The chemical problem at this site is a mixed surface, with aromatic and aliphatic side chains lying among charged groups and exposed loop backbone. An antibody gains by burying the greasy parts, but pays for any polar group it covers without supplying a partner. The target is a helix-turn-helix domain-containing protein from Actinomycetes, possibly just one domain of it.

Target sequence: MSEAADRNPRVRLTSSSETGRAALATTDAAYYIGLAPATLKKWRVTGDGPPYVKIGTRIVYLVEDLHAWLLAHRIK

Starting antibody Fv: VH: EVQLEESGPELVKPGASVKISCKASGYSLTLYYTNWLRQKPGQGLEWIGWVSRTNTGYNEKFKDKATLTADTSSSIVYMHLSSLTSDDNAVYFCTRRFSFSGLDYWGEGTLLTVSS VL: DILMTQTPLSLPVSLGDQASISCRSSQSLLDILGNNLLEWYLQKPGQSPTLLIYKASNRASGVPDRFSGSGSGTDFTLKISRVEAEDLGVYYCFQHVELPPTFGAGTKLEVK

Predicted starting complex, target first:
């Protein structure tokens, strides 16, 4: 991310549920889970990554699904 | 308890279509990719495709044969198979995947018999 | 498509023996995260497959520790340290690194 993007609230990953977005586009979703956007794109093809929602031609990831996905990958 | 309950066996004539269901209980369909596979008599396993919400991915071999849909409100996934021939004789399985965790729960399989 | 080659296709054993099953892929099964997306399944006669191993070496929940998976890239092995009657059936390896995901032809584990 550029330094300008780091100062822009729309592109900064927030932990605050009060002001956070409920759905994230691919780039922001990848940032949320700590991976490259290309990884999410490949997983959509193979059916391996976090679930996503398709709205027309747009793809978004629900923040609650990304969080549940991250928690399920914790090693116990 | 996680369960995948498939619809019962089908006996159909060549050229017909069939719709096989897979009812999920004990988990949310929206968080998983429901995968479909088939196994011809005495043979190994072939992957058909996956469905998650309204999104799908298909094995190119089955793209014109199978259509996968999901009704998340009823927790049922469907596979529609068209233009059936005896080459489609097989047991069809639904199973789920959550990321890399493997296909951990499977339906009991639906036997499809296409008789001439 | 990635070709998955299992050897042997038939493996007769005595109960209590160690069994070893090989799976080779025509391409690397490493994903960009460094995981080997290779799984092992057991199918008993008349039943659905059951998951044994995921990511080449991780045992699925409820799978006894006599099952172990190893290997990386293109060569993978499933070992059963002491075969029990409940282990008899057909073993399949499976890759999901690329579309379409593909299975090996299976290895039938059976009593001598």
């Amino acid at each position: 991310m550029s330094e300008a993007a780091d100062r822009n609230p729309r592109v900064r990953l927030t932990s605050s549920s009060e002001t956070g977005r409920a759905a994230l586009a691919t780039t922001d979703a990848a940032y949320y889970i700590g991976l490259a956007p290309a990884t999410l794109k490949k997983w959509r093809v193979t059916g391996d990554g976090p679930p996503y929602v398709k709205i027309g031609t747009r793809i978004v990831y629900l923040v609650e699904d990304l969080h549940a996905w991250l928690l399920a990958h914790r090693i116990k | 308890e996680v369960q995948l309950e498939e619809s019962g066996p089908e006996l159909v004539k060549p050229g017909a279509s069939v719709k096989i269901s897979c009812k999920a209980s004990g988990y949310s369909l929206t968080l998983y990719y429901t995968n479909w596979l088939r196994q011809k008599p005495g043979q190994g396993l072939e992957w058909i495709g996956w469905v998650s919400r309204t999104n799908t991915g298909y094995n190119e071999k089955f793209k014109d044969k199978a259509t996968l849909t999901a009704d998340t409100s009823s927790s049922i996934v469907y596979m529609h198979l068209s233009s059936l021939t005896s080459d489609d004789n097989a047991v069809y399985f639904c199973t789920r995947r959550f990321s890399f965790s493997g296909l951990d729960y499977w339906g009991e399989g639906t036997l499809l018999t296409v008789s001439s | 498509d990635i070709l998955m080659t299992q050897t042997p296709l038939s493996l007769p054993v005595s109960l209590g023996d160690q069994a070893s099953i090989s799976c080779r892929s025509s391409q690397s099964l490493l994903d960009i995260l460094g995981n080997n997306l290779l799984e092992w399944y057991l199918q008993k006669p008349g039943q659905s497959p059951t998951l044994l191993i995921y990511k080449a070496s991780n045992r699925a929940s409820g799978v006894p520790d006599r099952f172990s998976g190893s290997g990386s890239g293109t060569d993978f092995t499933l070992k059963i340290s002491r075969v029990e009657a409940e282990d008899l059936g057909v073993y399949y390896c499976f890759q999901h690194v690329e579309l379409p995901p593909t299975f090996g032809a299976g290895t039938k584990l059976e009593v001598k």

Numbering runs sequentially along each chain, without an antibody scheme, and residues labelled neither heavy-chain nor light-chain belong to the target. All structures and binding changes here come from a computational model rather than from measurement. The starting Fv is our initial lead, and the model cannot place it reliably on the target.

Predicted engagement of the target wanes with light-chain H96F, in CDR-L3. Phenylalanine gives up histidine's hydrogen-bonding ability, but neither version docks convincingly, so no particular contact can be blamed.

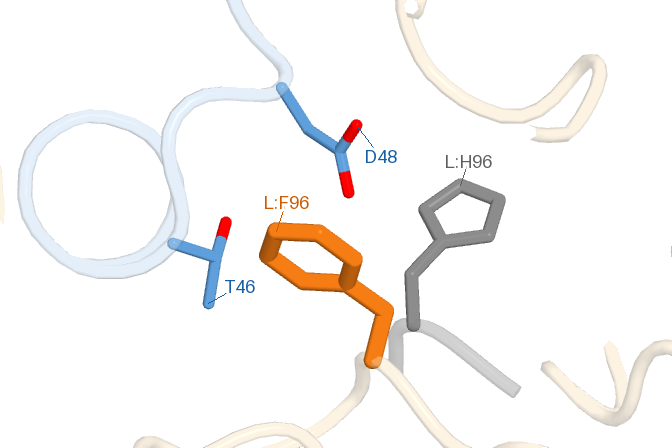
Light-chain H96F with target T46 and D48; in these close-ups the old side chain is gray, the new one orange and target residues blue. In every panel, a dashed line is a polar contact in that particular model; some don't hold up in repeat predictions, and the text doesn't count them.

Following heavy-chain S99R, in CDR-H3, the complex shows impaired binding in the model. A small hydroxyl side chain becomes a long cation, and the binding mode remains unresolved.

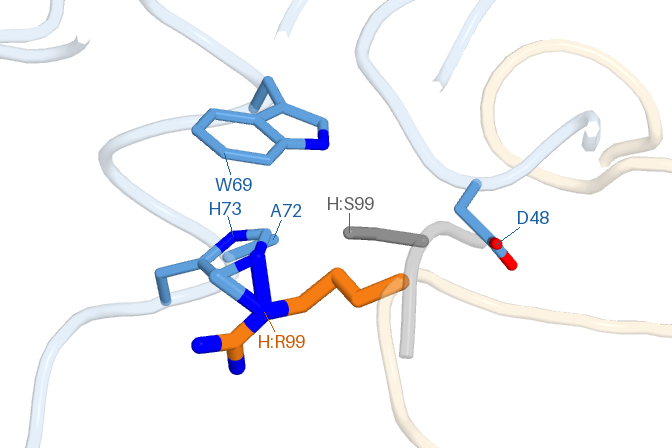
Heavy-chain S99R with target D48, W69, A72 and H73.

If we introduce heavy-chain S52K, in CDR-H2, we see looser predicted binding. This also adds length and positive charge, with no dependable structure to explain the result.

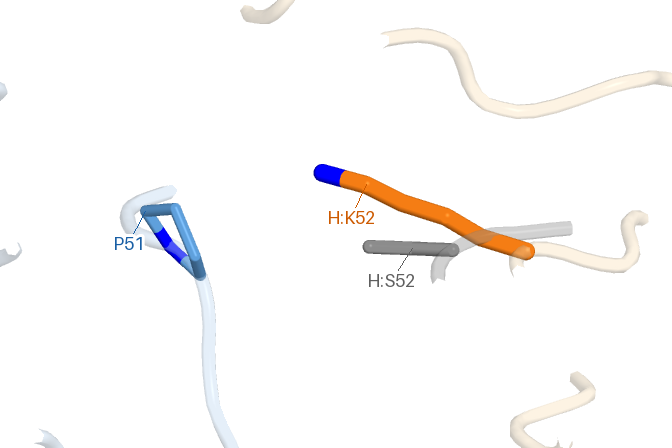
Heavy-chain S52K with target P51.

Our model estimates that heavy-chain S52G diminishes binding. Removing the side chain should make the loop more flexible, though the placement is too uncertain to say whether that matters.

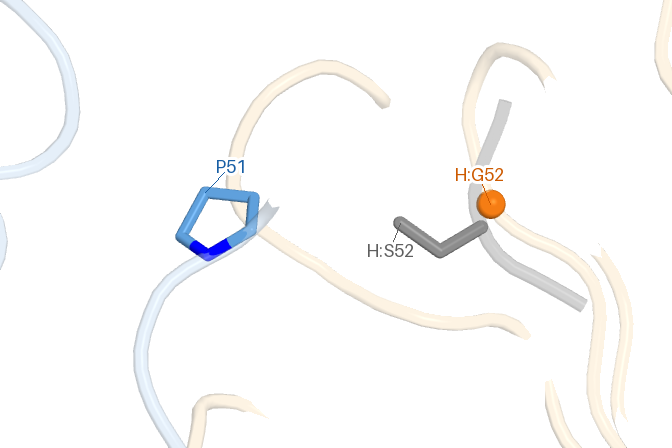
Heavy-chain S52G with target P51.

With heavy-chain Y33V, in CDR-H1, computed binding goes down. Valine has neither tyrosine's broad ring nor its hydroxyl, and the Fv still finds no settled orientation.

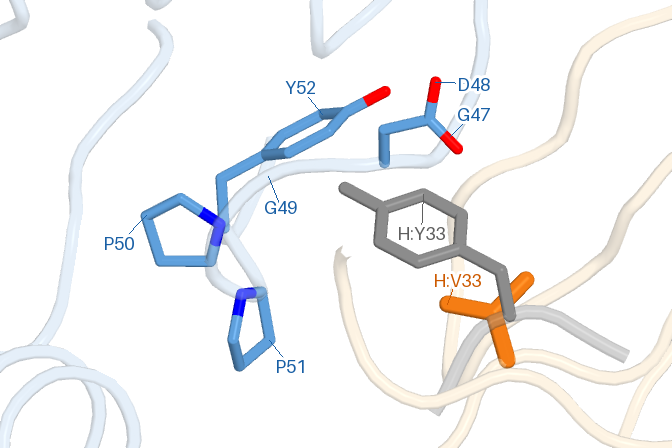
Heavy-chain Y33V with the target loop from G47 to Y52.

The light-chain L99D variant is predicted to engage the target more weakly. A carboxylate is costlier to bury than the CDR-L3 leucine it replaces, but there are no trustworthy contacts to check that idea against.

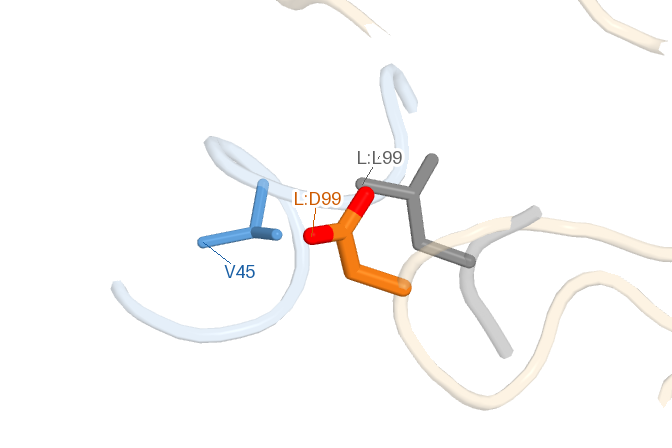
Light-chain L99D with target V45.

Following heavy-chain N55Y, modelled binding is impaired. A compact amide in CDR-H2 becomes a bulky ring, and docking stays ambiguous.

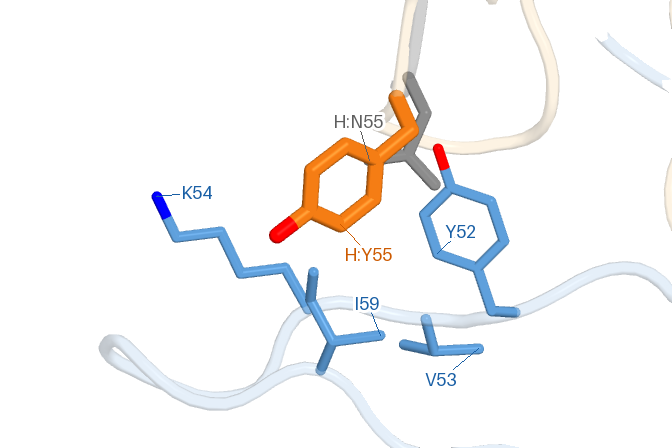
Heavy-chain N55Y with target Y52, V53, K54 and I59.

Introduce heavy-chain S52P and we can expect looser binding. Proline restricts the backbone and removes its NH, but without a credible complex the cause is unclear. The starting Fv remains the current lead.

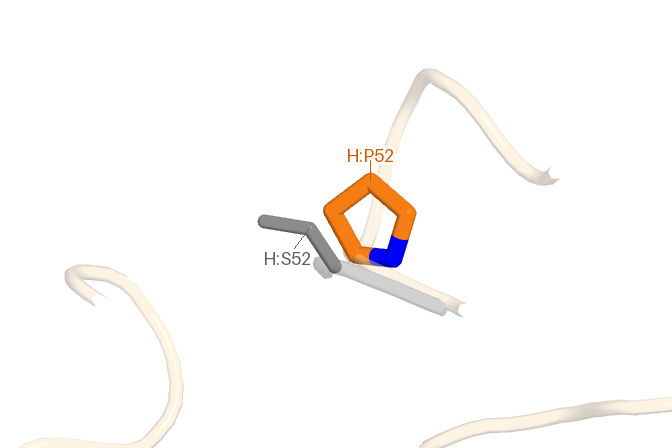
Heavy-chain S52P, with the old binder laid onto the new pose and no target residue close enough to draw.

Our model estimates that heavy-chain F100I boosts binding greatly. The Fv now has a well-defined placement, with this CDR-H3 isoleucine resting against helical W43 and loop residue D48. A smaller aliphatic side chain may fit beside the tryptophan where a rigid phenyl ring does not. This variant becomes the current lead.

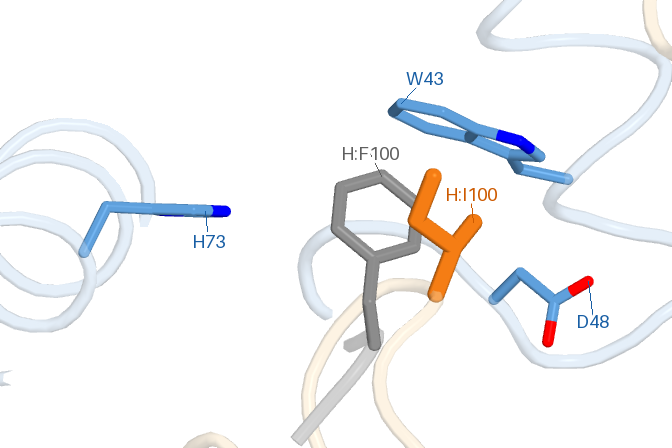
Heavy-chain F100I with target W43, D48 and H73.

Add heavy-chain G57Q and predicted binding goes up. The CDR-H2 glycine has no consistent contact with the target, whereas glutamine just grazes V45. So light a touch hardly explains the gain, and reduced backbone flexibility may contribute. The substitution is carried forward.

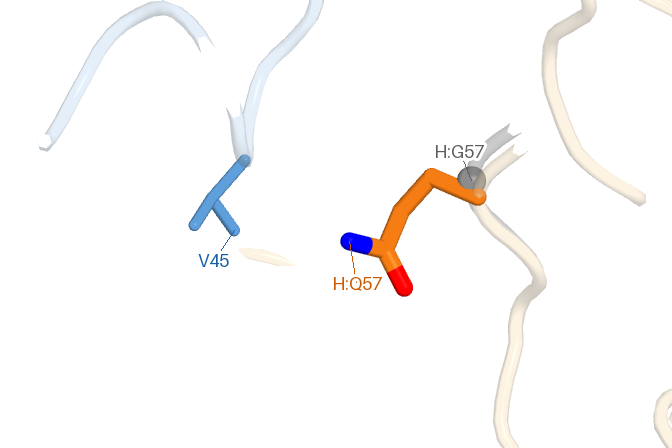
Heavy-chain G57Q with target V45.

Modelled engagement falls sharply with heavy-chain F98T. In the current lead, this CDR-H3 phenylalanine lies across W69, A72 and H73 on one helix face. Threonine only brushes D48 and H73, and the surrounding interface shifts. Heavy-chain L31 leaves P51 and W69, while heavy-chain S99 loses its hydrogen bond to H73.

New contacts form from heavy-chain Y32 to H73, heavy-chain S99 to D48 and heavy-chain I100 to I75, but they do not compensate. The ring probably both covers the helix and holds its neighbours in position, so phenylalanine stays.

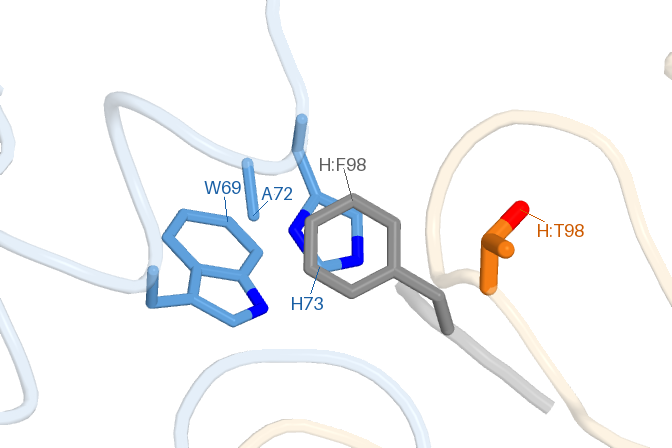
Heavy-chain F98T with target W69, A72 and H73.

Following light-chain L99I, the complex shows essentially unchanged predicted binding. Leucine contacts V45, and isoleucine keeps that contact while also reaching T46. Either hydrophobic shape seems to serve, and touching an extra residue need not bring a benefit. The current lead keeps leucine.

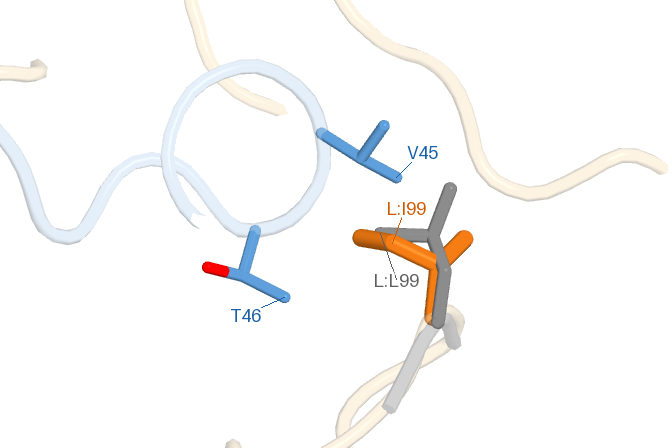
Light-chain L99I with target V45 and T46.

If we introduce heavy-chain N55Y again, now into the current lead, we see much looser binding in the model. Asparagine sits against Y52 and hydrogen-bonds to its backbone, whereas with tyrosine the whole Fv loses its defined placement. The ring likely cannot reproduce the short amide's geometry, which would also fit its poorer showing in the starting Fv. Asparagine stays.

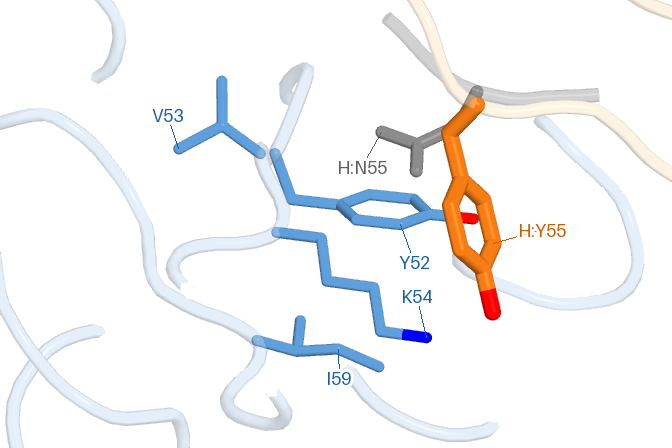
Heavy-chain N55Y with target Y52, V53, K54 and I59.

Our model estimates that heavy-chain I100L boosts binding. Leucine meets the same W43 and D48 as isoleucine, and heavy-chain R97 gains a contact with D48. The two side chains are isomers, so shape is the likely explanation: branching one carbon farther from the backbone may let the loop settle more comfortably. This becomes the current lead.

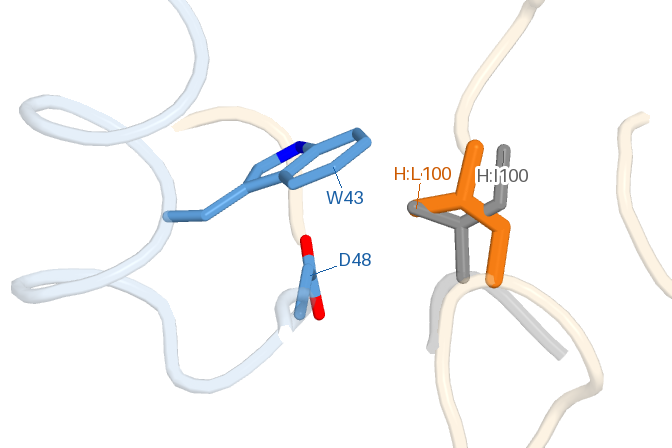
Heavy-chain I100L with target W43 and D48.

With heavy-chain F98K, computed binding goes a long way down. The ring that covers W69, A72 and H73 is gone, and the model can no longer dock the Fv with confidence. Lysine has reach but is narrow, flexible and charged. Taken with the threonine variant, this suggests that the patch wants a broad nonpolar face, and the current lead keeps phenylalanine.

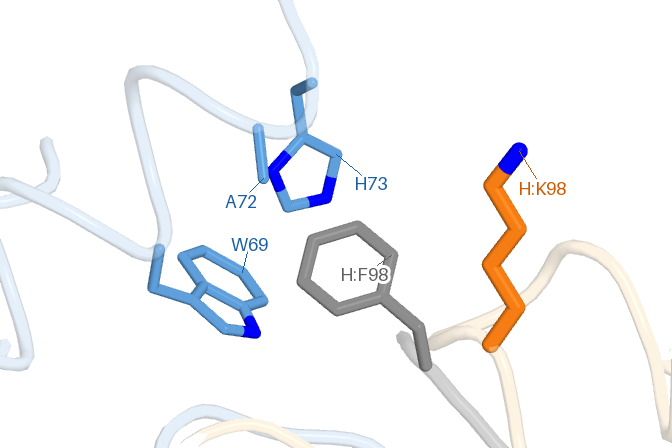
Heavy-chain F98K with target W69, A72 and H73, the variant laid onto the earlier design's pose.

Predicted engagement intensifies with heavy-chain S52N. Serine has no persistent target contact, and asparagine only skims P51. Heavy-chain R53 gains a contact with strand residue V53, while heavy-chain T54 loses its hydrogen bond to the Y52 backbone and heavy-chain R97 loses its packing against D48.

That mixed exchange does not clearly account for the gain, though a small adjustment of CDR-H2 is plausible. Lysine, glycine and proline were tried here only in the starting Fv, so they are not direct comparisons. Asparagine is kept.

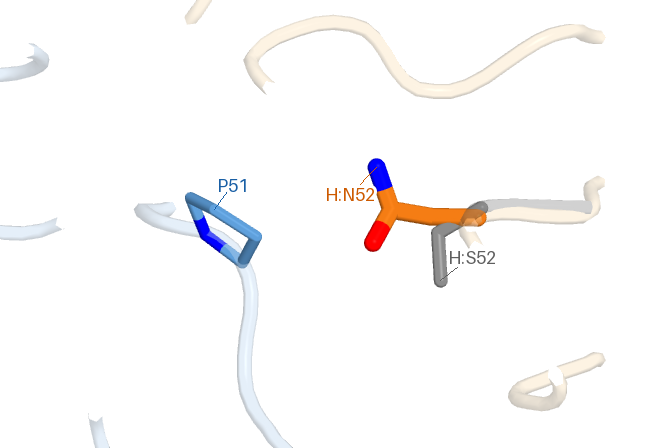
Heavy-chain S52N with target P51.

This variant is the best overall. It differs from the start by heavy-chain S52N, G57Q and F100L, has a confidently modelled interface, and is predicted to bind far better.

Final Fv: VH: EVQLEESGPELVKPGASVKISCKASGYSLTLYYTNWLRQKPGQGLEWIGWVNRTNTQYNEKFKDKATLTADTSSSIVYMHLSSLTSDDNAVYFCTRRFSLSGLDYWGEGTLLTVSS VL: DILMTQTPLSLPVSLGDQASISCRSSQSLLDILGNNLLEWYLQKPGQSPTLLIYKASNRASGVPDRFSGSGSGTDFTLKISRVEAEDLGVYYCFQHVELPPTFGAGTKLEVK

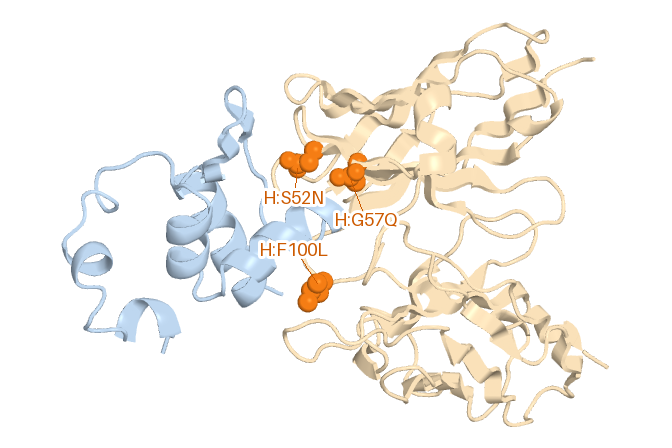
The whole final complex, with the target pale blue, the binder pale orange and side chains that differ from the start as orange spheres.

So what does this target want? The predictions favor a CDR-H3 with two different hydrophobic shapes. Heavy-chain 98 does best with phenylalanine over W69, A72 and H73, also reaching K76 in the final model. Heavy-chain 100 prefers an aliphatic side chain against W43 and D48, with leucine ahead of isoleucine and both well ahead of phenylalanine. In CDR-H2 they favor amides: heavy-chain N55 to pair with the Y52 backbone and, for less obvious reasons, heavy-chain N52 and Q57. Light-chain 99 accepts leucine or isoleucine against V45.

The final model also suggests keeping polar partners for the target's charges and backbone. D48 takes a salt bridge from heavy-chain R97 and a hydrogen bond from light-chain H96, D65 pairs with heavy-chain R53, and H73 hydrogen-bonds to heavy-chain S99. Heavy-chain Y33 and W50 bond to the backbone of P50 and V45 respectively. Nonpolar cover comes from heavy-chain L31 on P51, A68 and W69, and from light-chain I32 and L33 around T39, L35 and W43. These roles are read from the structure and were not tested in a well-docked lead, and neither was the possible repulsion between heavy-chain R96 and K76.

Above all, the predictions argue against a small polar or charged residue at heavy-chain 98, and against a bulky ring at heavy-chain 55 or 100.